# Reshaping a nanobody against a bacterial surface composition regulator

The target, the surface composition regulator from Enterobacterales (possibly a single domain of it): MGEAELMALKNFDFLARSFARMRAQGHKVDVAAITGNMTDAQRAWFCERFQRYCEQAQCAREQEKKLAAQQNSKVQGSSELEEESA

The starting binder, a 123-residue nanobody: QVQLVESGGGLAQAGGSLRLSCAASGRTSGIKIMAWFRQPPGKEREFVAAGIWSIDATYYADSVKGRFTISRDNAKNTVYLQMNSLKPEDTAVYYCAASGTYLITDPGAYAYWGQGTQVTVSS

Backbone model:
């Protein structure tokens, strides 16, 4: 494993984390634009890491929605947050 | 069509500080990354720090983490490099660079370069 390869992986891991955070905040993320200058191997590595970070962020968001829905259910019996309201 | 002009270089003592500025002009709308590279005497140009302002992110070479800080003004036309705890090995010509790609550490991915500013750190 060479230093140049390790540096590139750190670069791509940083991008994957940063753009996953942006997507979790509701911004559109154009993966083709991000990866347009990467090799096929680099793009595959980036996309796999990006998917993992997006899944982690989605799990955190869904936990927040559940807590918000629990707080709101007494006031109006809300089901608009996809949480059960029965 | 992007012009970059560095300033703020000079002589510093070890342990001291300097602040570099990079003024960008021209058509900057396609720029994804603005970065600092440096070329020590007799060595190849190496990555120092980068800002990816559309996602509010900064990235640093391990050798400068905790000592150098990259930032920008609100107008996004000037990038700064605050260099603290300077060491003799920080002696180099410092270059501002801009890229339309996300290949942060590869100097070949940067289409626009300033003329460079000398930083000399004495022991």
């Amino acid at each position: 494993m060479g230093e140049a390869e390790l540096m590139a992986l750190k670069n791509f891991d940083f991008l994957a984390r940063s753009f996953a955070r942006m997507r979790a905040q509701g911004h559109k993320v154009d993966v083709a634009a991000i990866t347009g200058n990467m090799t096929d191997a680099q793009r595959a590595w980036f996309c796999e890491r990006f998917q993992r970070y997006c899944e982690q962020a989605q799990c955190a968001r869904e936990q927040e929605k559940k807590l918000a829905a629990q707080q709101n259910s007494k006031v109006q019996g809300s089901s608009e947050l996809e949480e059960e309201s029965a | 069509q992007v012009q970059l002009v560095e300033s703020g270089g000079g002589l510093a003592q070890a342990g001291g500080s300097l602040r570099l500025s990079c003024a960008a002009s021209g058509r900057t709308s396609g720029i994804k990354i603005m970065a600092w590279f440096r070329q020590p005497p007799g060595k190849e140009r190496e990555f120092v720090a980068a800002g990816i302002w559309s996602i509010d992110a900064t990235y640093y070479a391990d050798s400068v983490k905790g000592r150098f800080t990259i930032s920008r003004d609100n107008a996004k036309n000037t990038v700064y490099l605050q260099m603290n705890s300077l060491k003799p090995e920080d002696t180099a010509v410092y270059y501002c660079a801009a890229s339309g790609t996300y290949l942060i550490t590869d100097p070949g991915a940067y289409a626009y370069w300033g003329q460079g500013t000398q930083v000399t750190v004495s022991s």

The site was largely helical, with greasy target residues (M7, F12, F14, L15, F19, M22, I34) alongside the polar K10, N11 and, in a loop, N37. The nanobody's CDR2 loop lay against F14, F19 and M22, its CDR3 loop reached from M7 to N37, and its framework residue D62 formed a salt bridge with K10. Numbering is sequential along each chain, with no antibody scheme.

All structures and binding changes here were computed, and none was measured. Each variant was built on the running best and compared with it.

## I55Q

I55, in CDR2, rested on the target's F19 and M22. In silico, I55Q lowered affinity, so the starting design stayed. The variant had no reliable pose, perhaps because a polar amide is a poor partner for those greasy side chains.

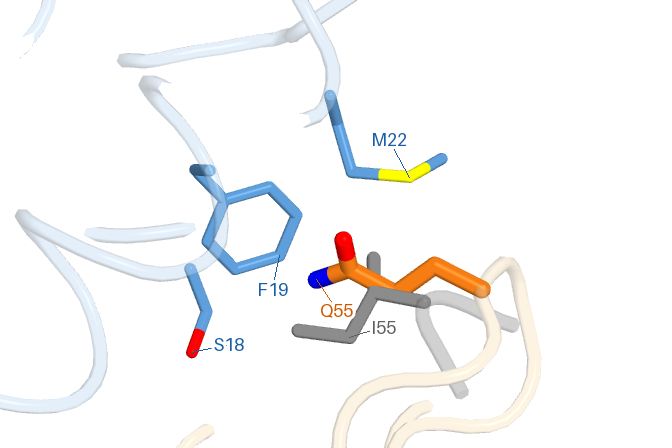
I55Q beside target S18, F19 and M22, with the old side chain gray, the new one orange and target residues blue. The close-ups each come from a single predicted structure, whose polar contacts are dashed; the text counts only contacts that most of the models share.

## L103N

L103, in CDR3, touched the target's F12 and N37. Relative to the running best, L103N made a much poorer predicted binder and was dropped. No convincing complex emerged. Asparagine is nearly leucine's size, which suggests that the loss of hydrophobic surface mattered.

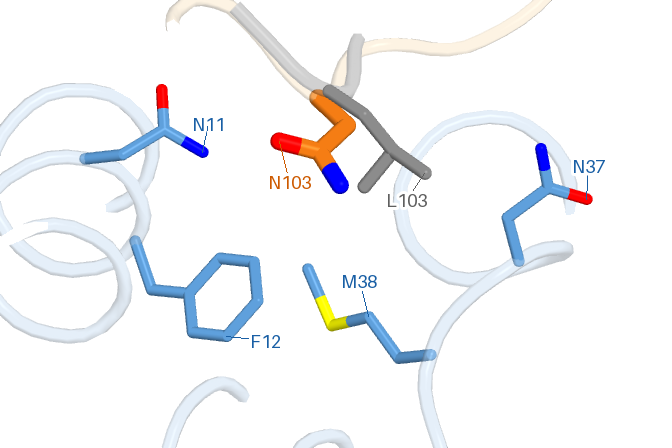
L103N with target N11, F12, N37 and M38.

## A57D and T105F

A57 in CDR2 touched the target's F14, and T105 in CDR3 touched its M7. For the A57D/T105F variant, binding was expected to be stronger, and it became the running best.

D57 kept the F14 contact, packed against and hydrogen-bonded to the target's S18, and formed a salt bridge with its R21. F105 spread across the target's M7, K10 and N11. Elsewhere, the binder's I52 gained F14 and F19 and its I55 gained S18, while the D62–K10 bridge and the L103–F12 and I104–L15 contacts lapsed. Charge pairing and a broader nonpolar surface could both have helped, but their shares cannot be separated.

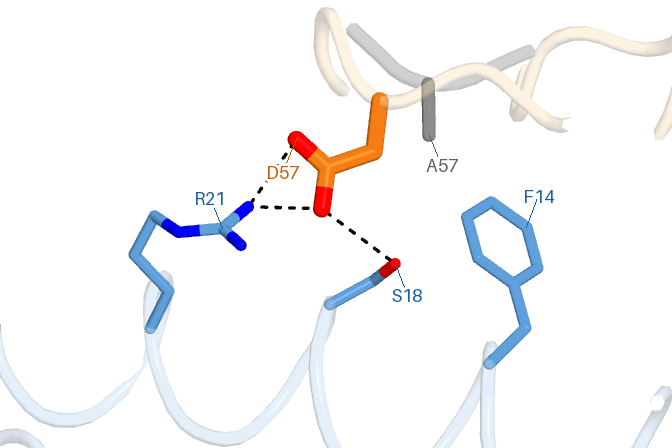
A57D with target F14, S18 and R21.

## Y102F, I104V and F105V

In CDR3, Y102 lay on the target's L15, F19 and I34, I104 on N11 and F14, and F105 on M7, K10 and N11. The backbones of Y102 and I104 also hydrogen-bonded to N11. With all three changes, predicted affinity fell sharply, and the variant was discarded. It had no dependable pose. Each change removed atoms, so the loop may have stopped filling the site.

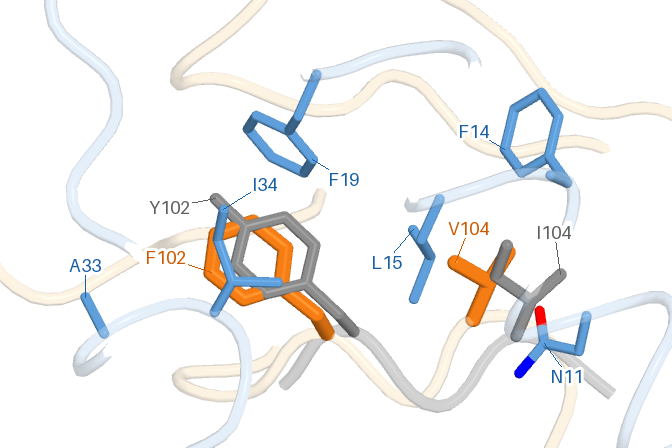
Y102F and I104V with target N11, F14, L15, F19, A33 and I34.

## T101Y

T101, in CDR3, sat against the target's N37. In silico, T101Y greatly lowered affinity and was set aside. The binder could not be placed with confidence, possibly because a large ring does not fit beside that target loop.

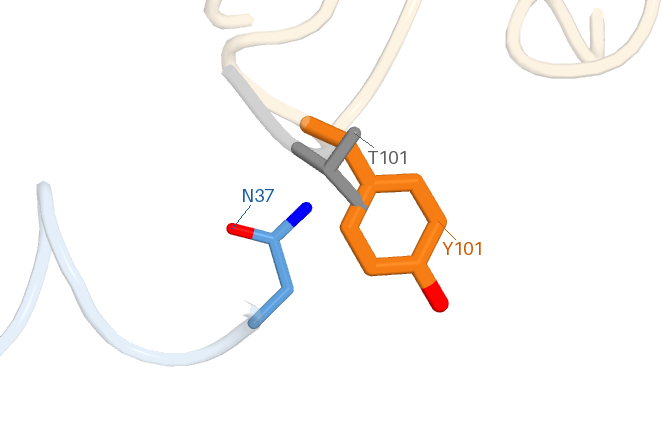
T101Y with target N37.

## Y102V and L103T

Y102 covered the target's L15, F19 and I34, while L103 touched N37. Relative to the running best, Y102V with L103T gave a far poorer predicted binder, and neither was kept. The pose became uncertain. Both replacements are short and branch near the backbone, so they probably lacked the reach of the originals.

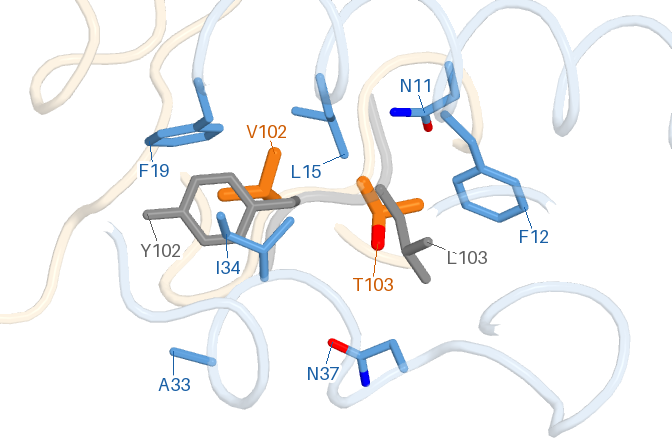
Y102V and L103T laid onto the earlier design's pose, with target N11, F12, L15, F19, A33, I34 and N37.

## I52Y and I55Y

In CDR2, I52 contacted the target's F14 and F19, and I55 its S18, F19 and M22. For the double tyrosine variant, expected binding was much weaker, leaving the running best unchanged. No trustworthy pose was found. Aromatic rings often pair well with phenylalanine, but these may have crowded a space that suited isoleucines.

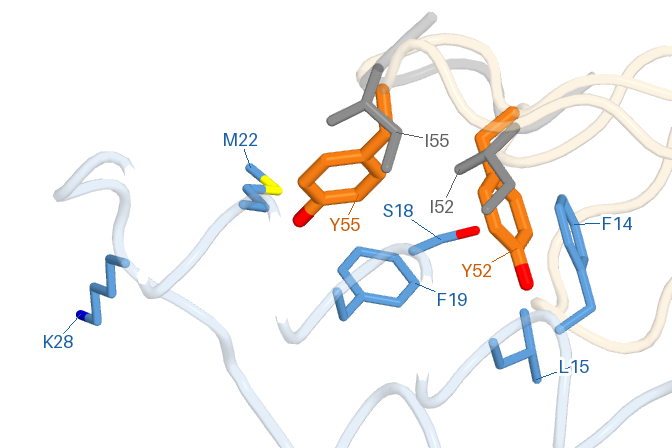
I55Y and I52Y laid onto the earlier design's pose, with target F14, L15, S18, F19, M22 and K28.

## I52V and T101Q

I52 lay against the target's F14 and F19, and T101 against its N37. With I52V and T101Q, computed affinity dropped steeply, and both were abandoned. The complex was poorly defined. Valine could have left a gap, or the longer glutamine could have crowded N37.

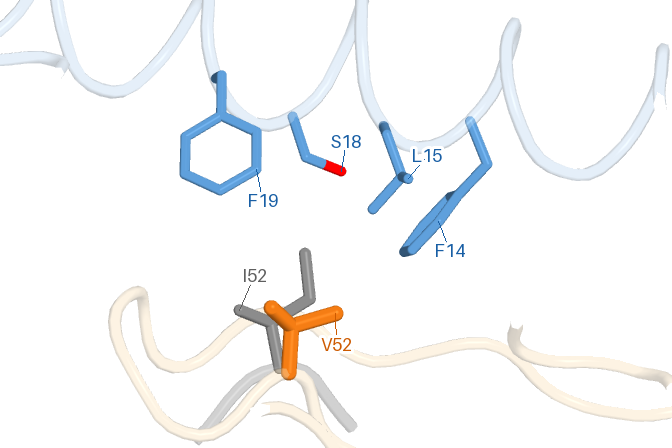
I52V with target F14, L15, S18 and F19.

## L103S

L103 leaned on the target's N37. In silico, L103S lowered affinity by a wide margin and was not kept. As with asparagine, there was no reliable pose, strengthening the inference that small polar side chains do not suit this position.

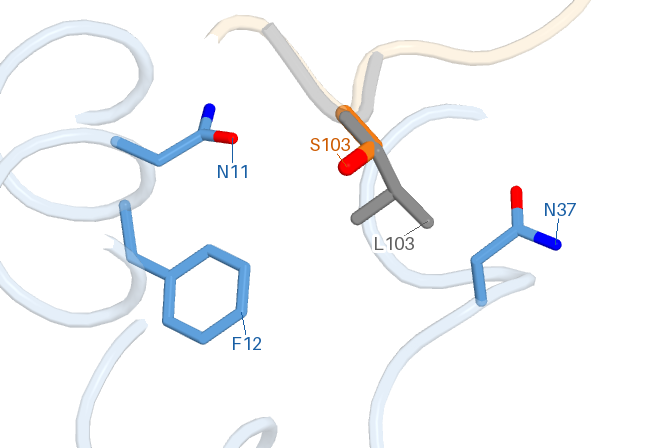
L103S laid onto the earlier design's pose, with target N11, F12 and N37.

## T101S

T101's partner on the target was N37. Relative to the running best, T101S made a poorer predicted binder, so threonine stayed. Serine still touched N37, and the contacts alone do not explain the loss. Threonine's methyl group may improve the fit or steady the loop.

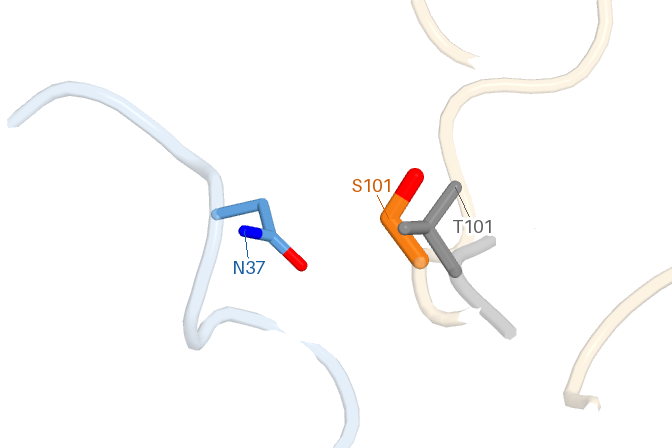
T101S with target N37.

## Y59F

Y59, in CDR2, packed against the target's F14. For the Y59F variant, expected binding was weaker, and the change was dropped. The ring still met F14, and the missing hydroxyl had made no hydrogen bond to the target, so the cause is unclear.

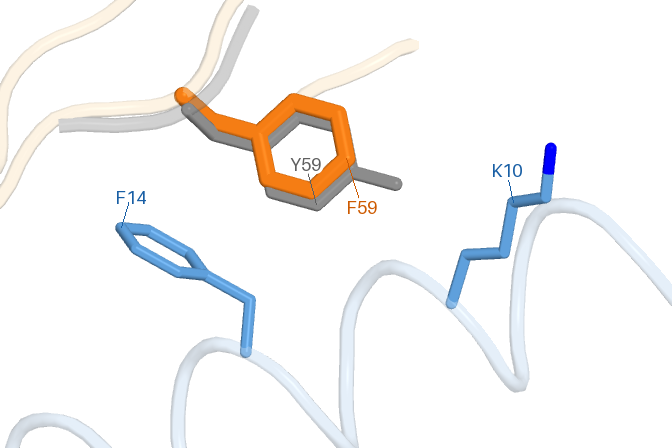
Y59F with target K10 and F14.

## Y59L

This change replaced the same tyrosine, beside the target's F14, with leucine. Predicted affinity increased, and Y59L joined the running best. L59 also touched F14. Since phenylalanine had not helped, greasiness alone is an unlikely explanation. Leucine's smaller, branched shape may sit better against the target's ring.

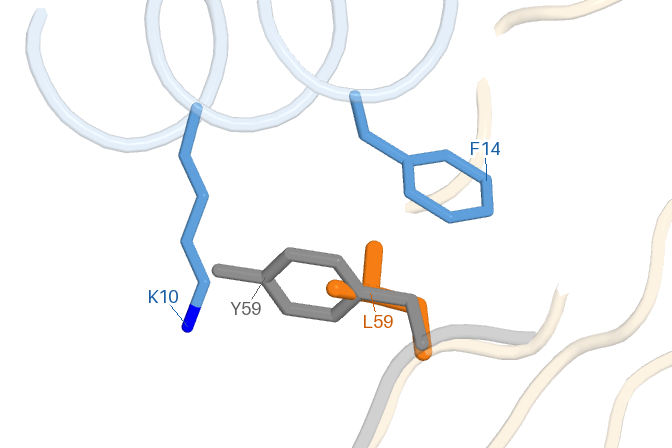
Y59L with target K10 and F14.

## D57Q and Y102W

D57 contacted the target's F14, S18 and R21, while Y102 covered L15, F19, A33 and I34. In silico, D57Q with Y102W greatly lowered affinity, and both were rejected.

Q57 kept only F14, losing the S18 hydrogen bond and R21 salt bridge. W102 retained the backbone bond to N11 but lost A33. The binder's I52 and L103 slipped off F19 and N37 respectively, while I55 gained F19. The lost charge is a plausible cause, though tryptophan's bulk may have contributed.

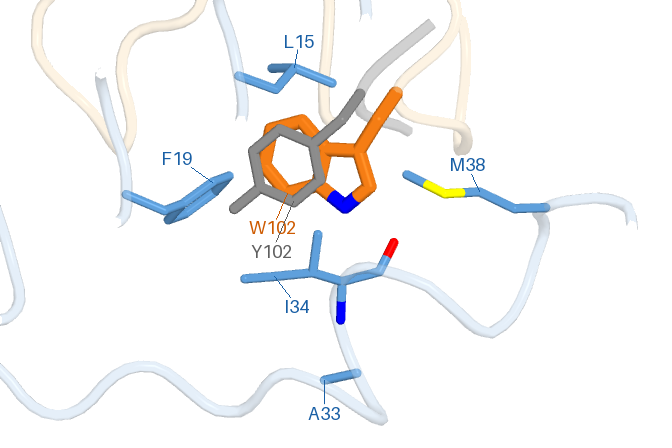
Y102W with target L15, F19, A33, I34 and M38.

## L103F

In this comparison, L103 touched the target's F12 as well as N37. Relative to the running best, L103F made a roughly equivalent predicted binder, so leucine stayed. F103 kept both partners and reached the target's M38. The position seems to accept a larger hydrophobic group without benefiting from it.

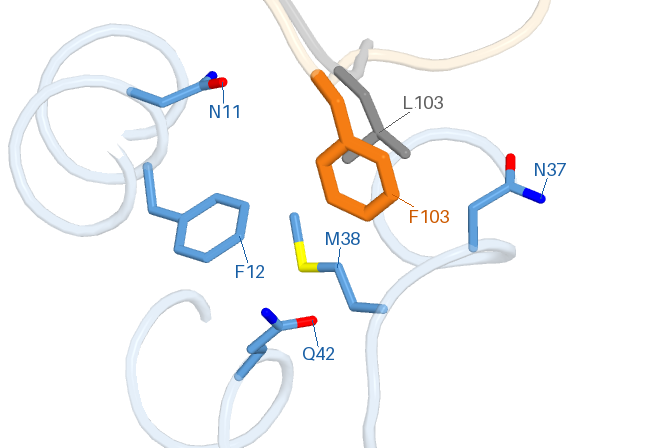
L103F with target N11, F12, N37, M38 and Q42.

## D56G, G100R and A109S

D56 in CDR2, and G100 and A109 in CDR3, made no consistent contact with the target. For this triple variant, binding was expected to be stronger, and all three changes were carried forward.

The new residues did not consistently touch the target either, although the binder's I55 gained contact with F19. The effect may have been indirect, through loop shape or overall charge, and no single change can take the credit.

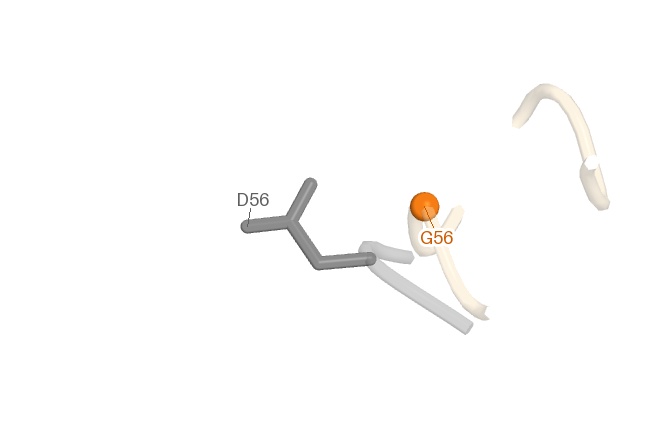
D56G, with no target residue close enough to be drawn.

## T58Y, L103I and F105I

T58, in CDR2, only grazed the target's F14. L103 touched N37, and F105 covered M7, K10 and N11. With T58Y, L103I and F105I, predicted affinity decreased sharply, and the running best stood.

Y58 still only brushed F14, I103 traded N37 for F12, and I105 lost K10 while making a backbone hydrogen bond to N11. The binder's D62 regained its bridge to K10, and I104 regained L15. Those gains apparently could not offset the altered packing.

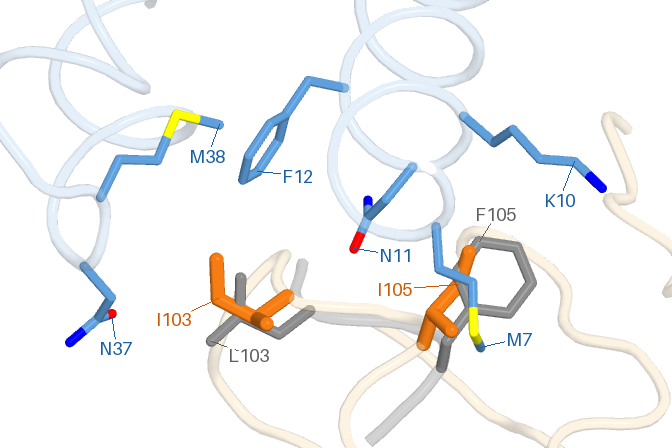
F105I and L103I with target M7, K10, N11, F12, N37 and M38.

## L59P and L103R

L59 rested on the target's F14, and L103 on its N37. In silico, L59P with L103R lowered affinity greatly, so both leucines stayed.

P59 still touched F14. R103 packed on the target's F12 and hydrogen-bonded to Q42 and the N37 backbone. The binder's I104 gained L15 and D106 gained M7, while I52 lost F19. Proline may have strained CDR2, or partly burying arginine's charge may have cost more than its hydrogen bonds repaid.

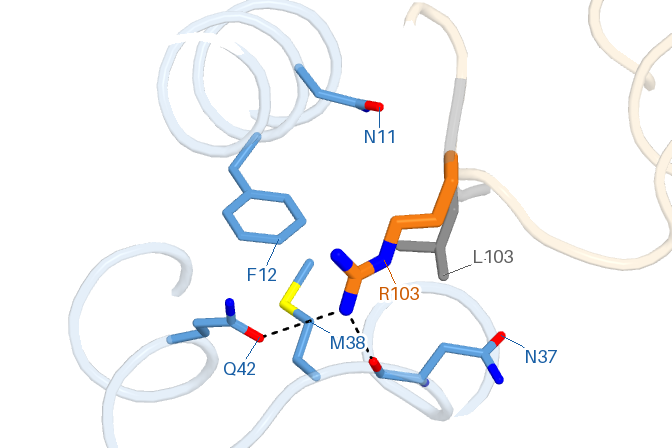
L103R with target N11, F12, N37, M38 and Q42.

## I52D and I104T

I52 nestled against the target's F14, L15 and F19, while I104 packed on N11 and F14. Relative to the running best, I52D with I104T made a much poorer predicted binder and was discarded. No credible pose remained. Pressing a charge and a hydroxyl against this greasy patch probably stripped them of water with little in return.

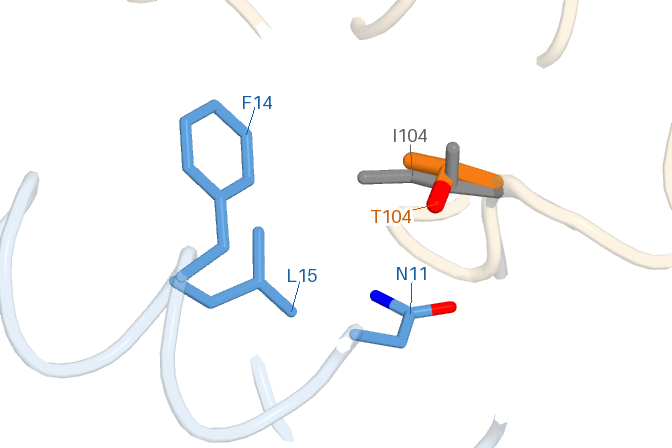
I104T laid onto the earlier design's pose, with target N11, F14 and L15.

## L59V and I104L

L59 and I104 both touched the target's F14, and I104 also packed against and hydrogen-bonded to N11. For the L59V/I104L variant, expected binding was weaker, and neither change was kept. The same contacts persisted and so offer no explanation, though side-chain length and branching may matter around F14.

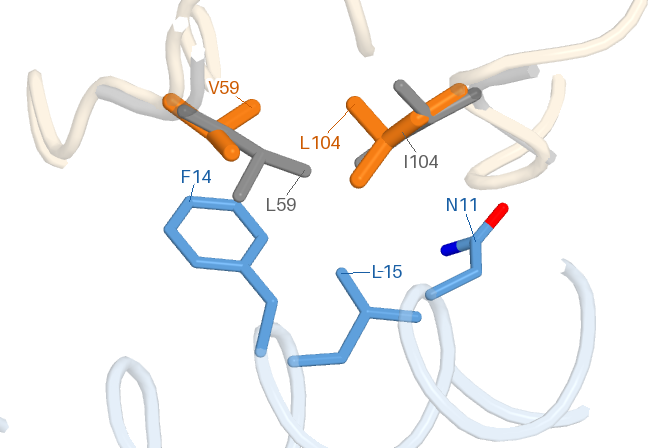
I104L and L59V with target N11, F14 and L15.

## The best design

The best design carried D56G, A57D, Y59L, G100R, T105F and A109S. It had a confidently modelled interface and was predicted to bind far better than the start.

Its sequence: QVQLVESGGGLAQAGGSLRLSCAASGRTSGIKIMAWFRQPPGKEREFVAAGIWSIGDTLYADSVKGRFTISRDNAKNTVYLQMNSLKPEDTAVYYCAASRTYLIFDPGSYAYWGQGTQVTVSS

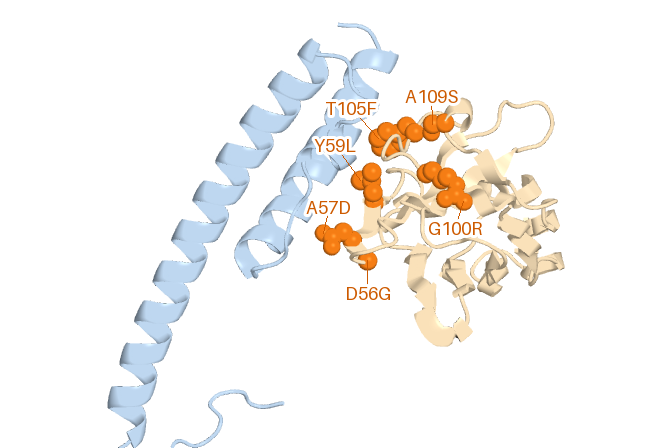
The final complex, with the target pale blue, the binder pale orange and side chains that differ from the start as orange spheres.

## What this target wants from a binder

The predictions favor close hydrophobic packing over the target's F14, L15, F19 and M22. The binder's I52, I55 and I104 supplied it with medium-sized aliphatic side chains, and Y102 extended it to A33 and I34. At binder position 59, leucine was preferred to tyrosine or phenylalanine.

Around that patch, they favor a design with aspartate at 57, facing the target's S18 and R21, and phenylalanine at 105, across M7, K10 and N11, though these arrived together. The backbones of binder residues 102 and 104 anchored CDR3 to the target's N11. Near its N37, the preference was for threonine at 101 and leucine or phenylalanine at 103. Changes away from the contact surface, at 56, 100 and 109, were favored as a group.

The predictions argue against glutamine at 55, small polar residues at 103, and tyrosine or serine at 101. Combined changes also warn against shrinking CDR3's hydrophobic side chains, crowding CDR2 with rings, or putting charge against the greasy patch. Extra contacts alone were a poor guide, since some variants gained hydrogen bonds and were still predicted to bind much more weakly.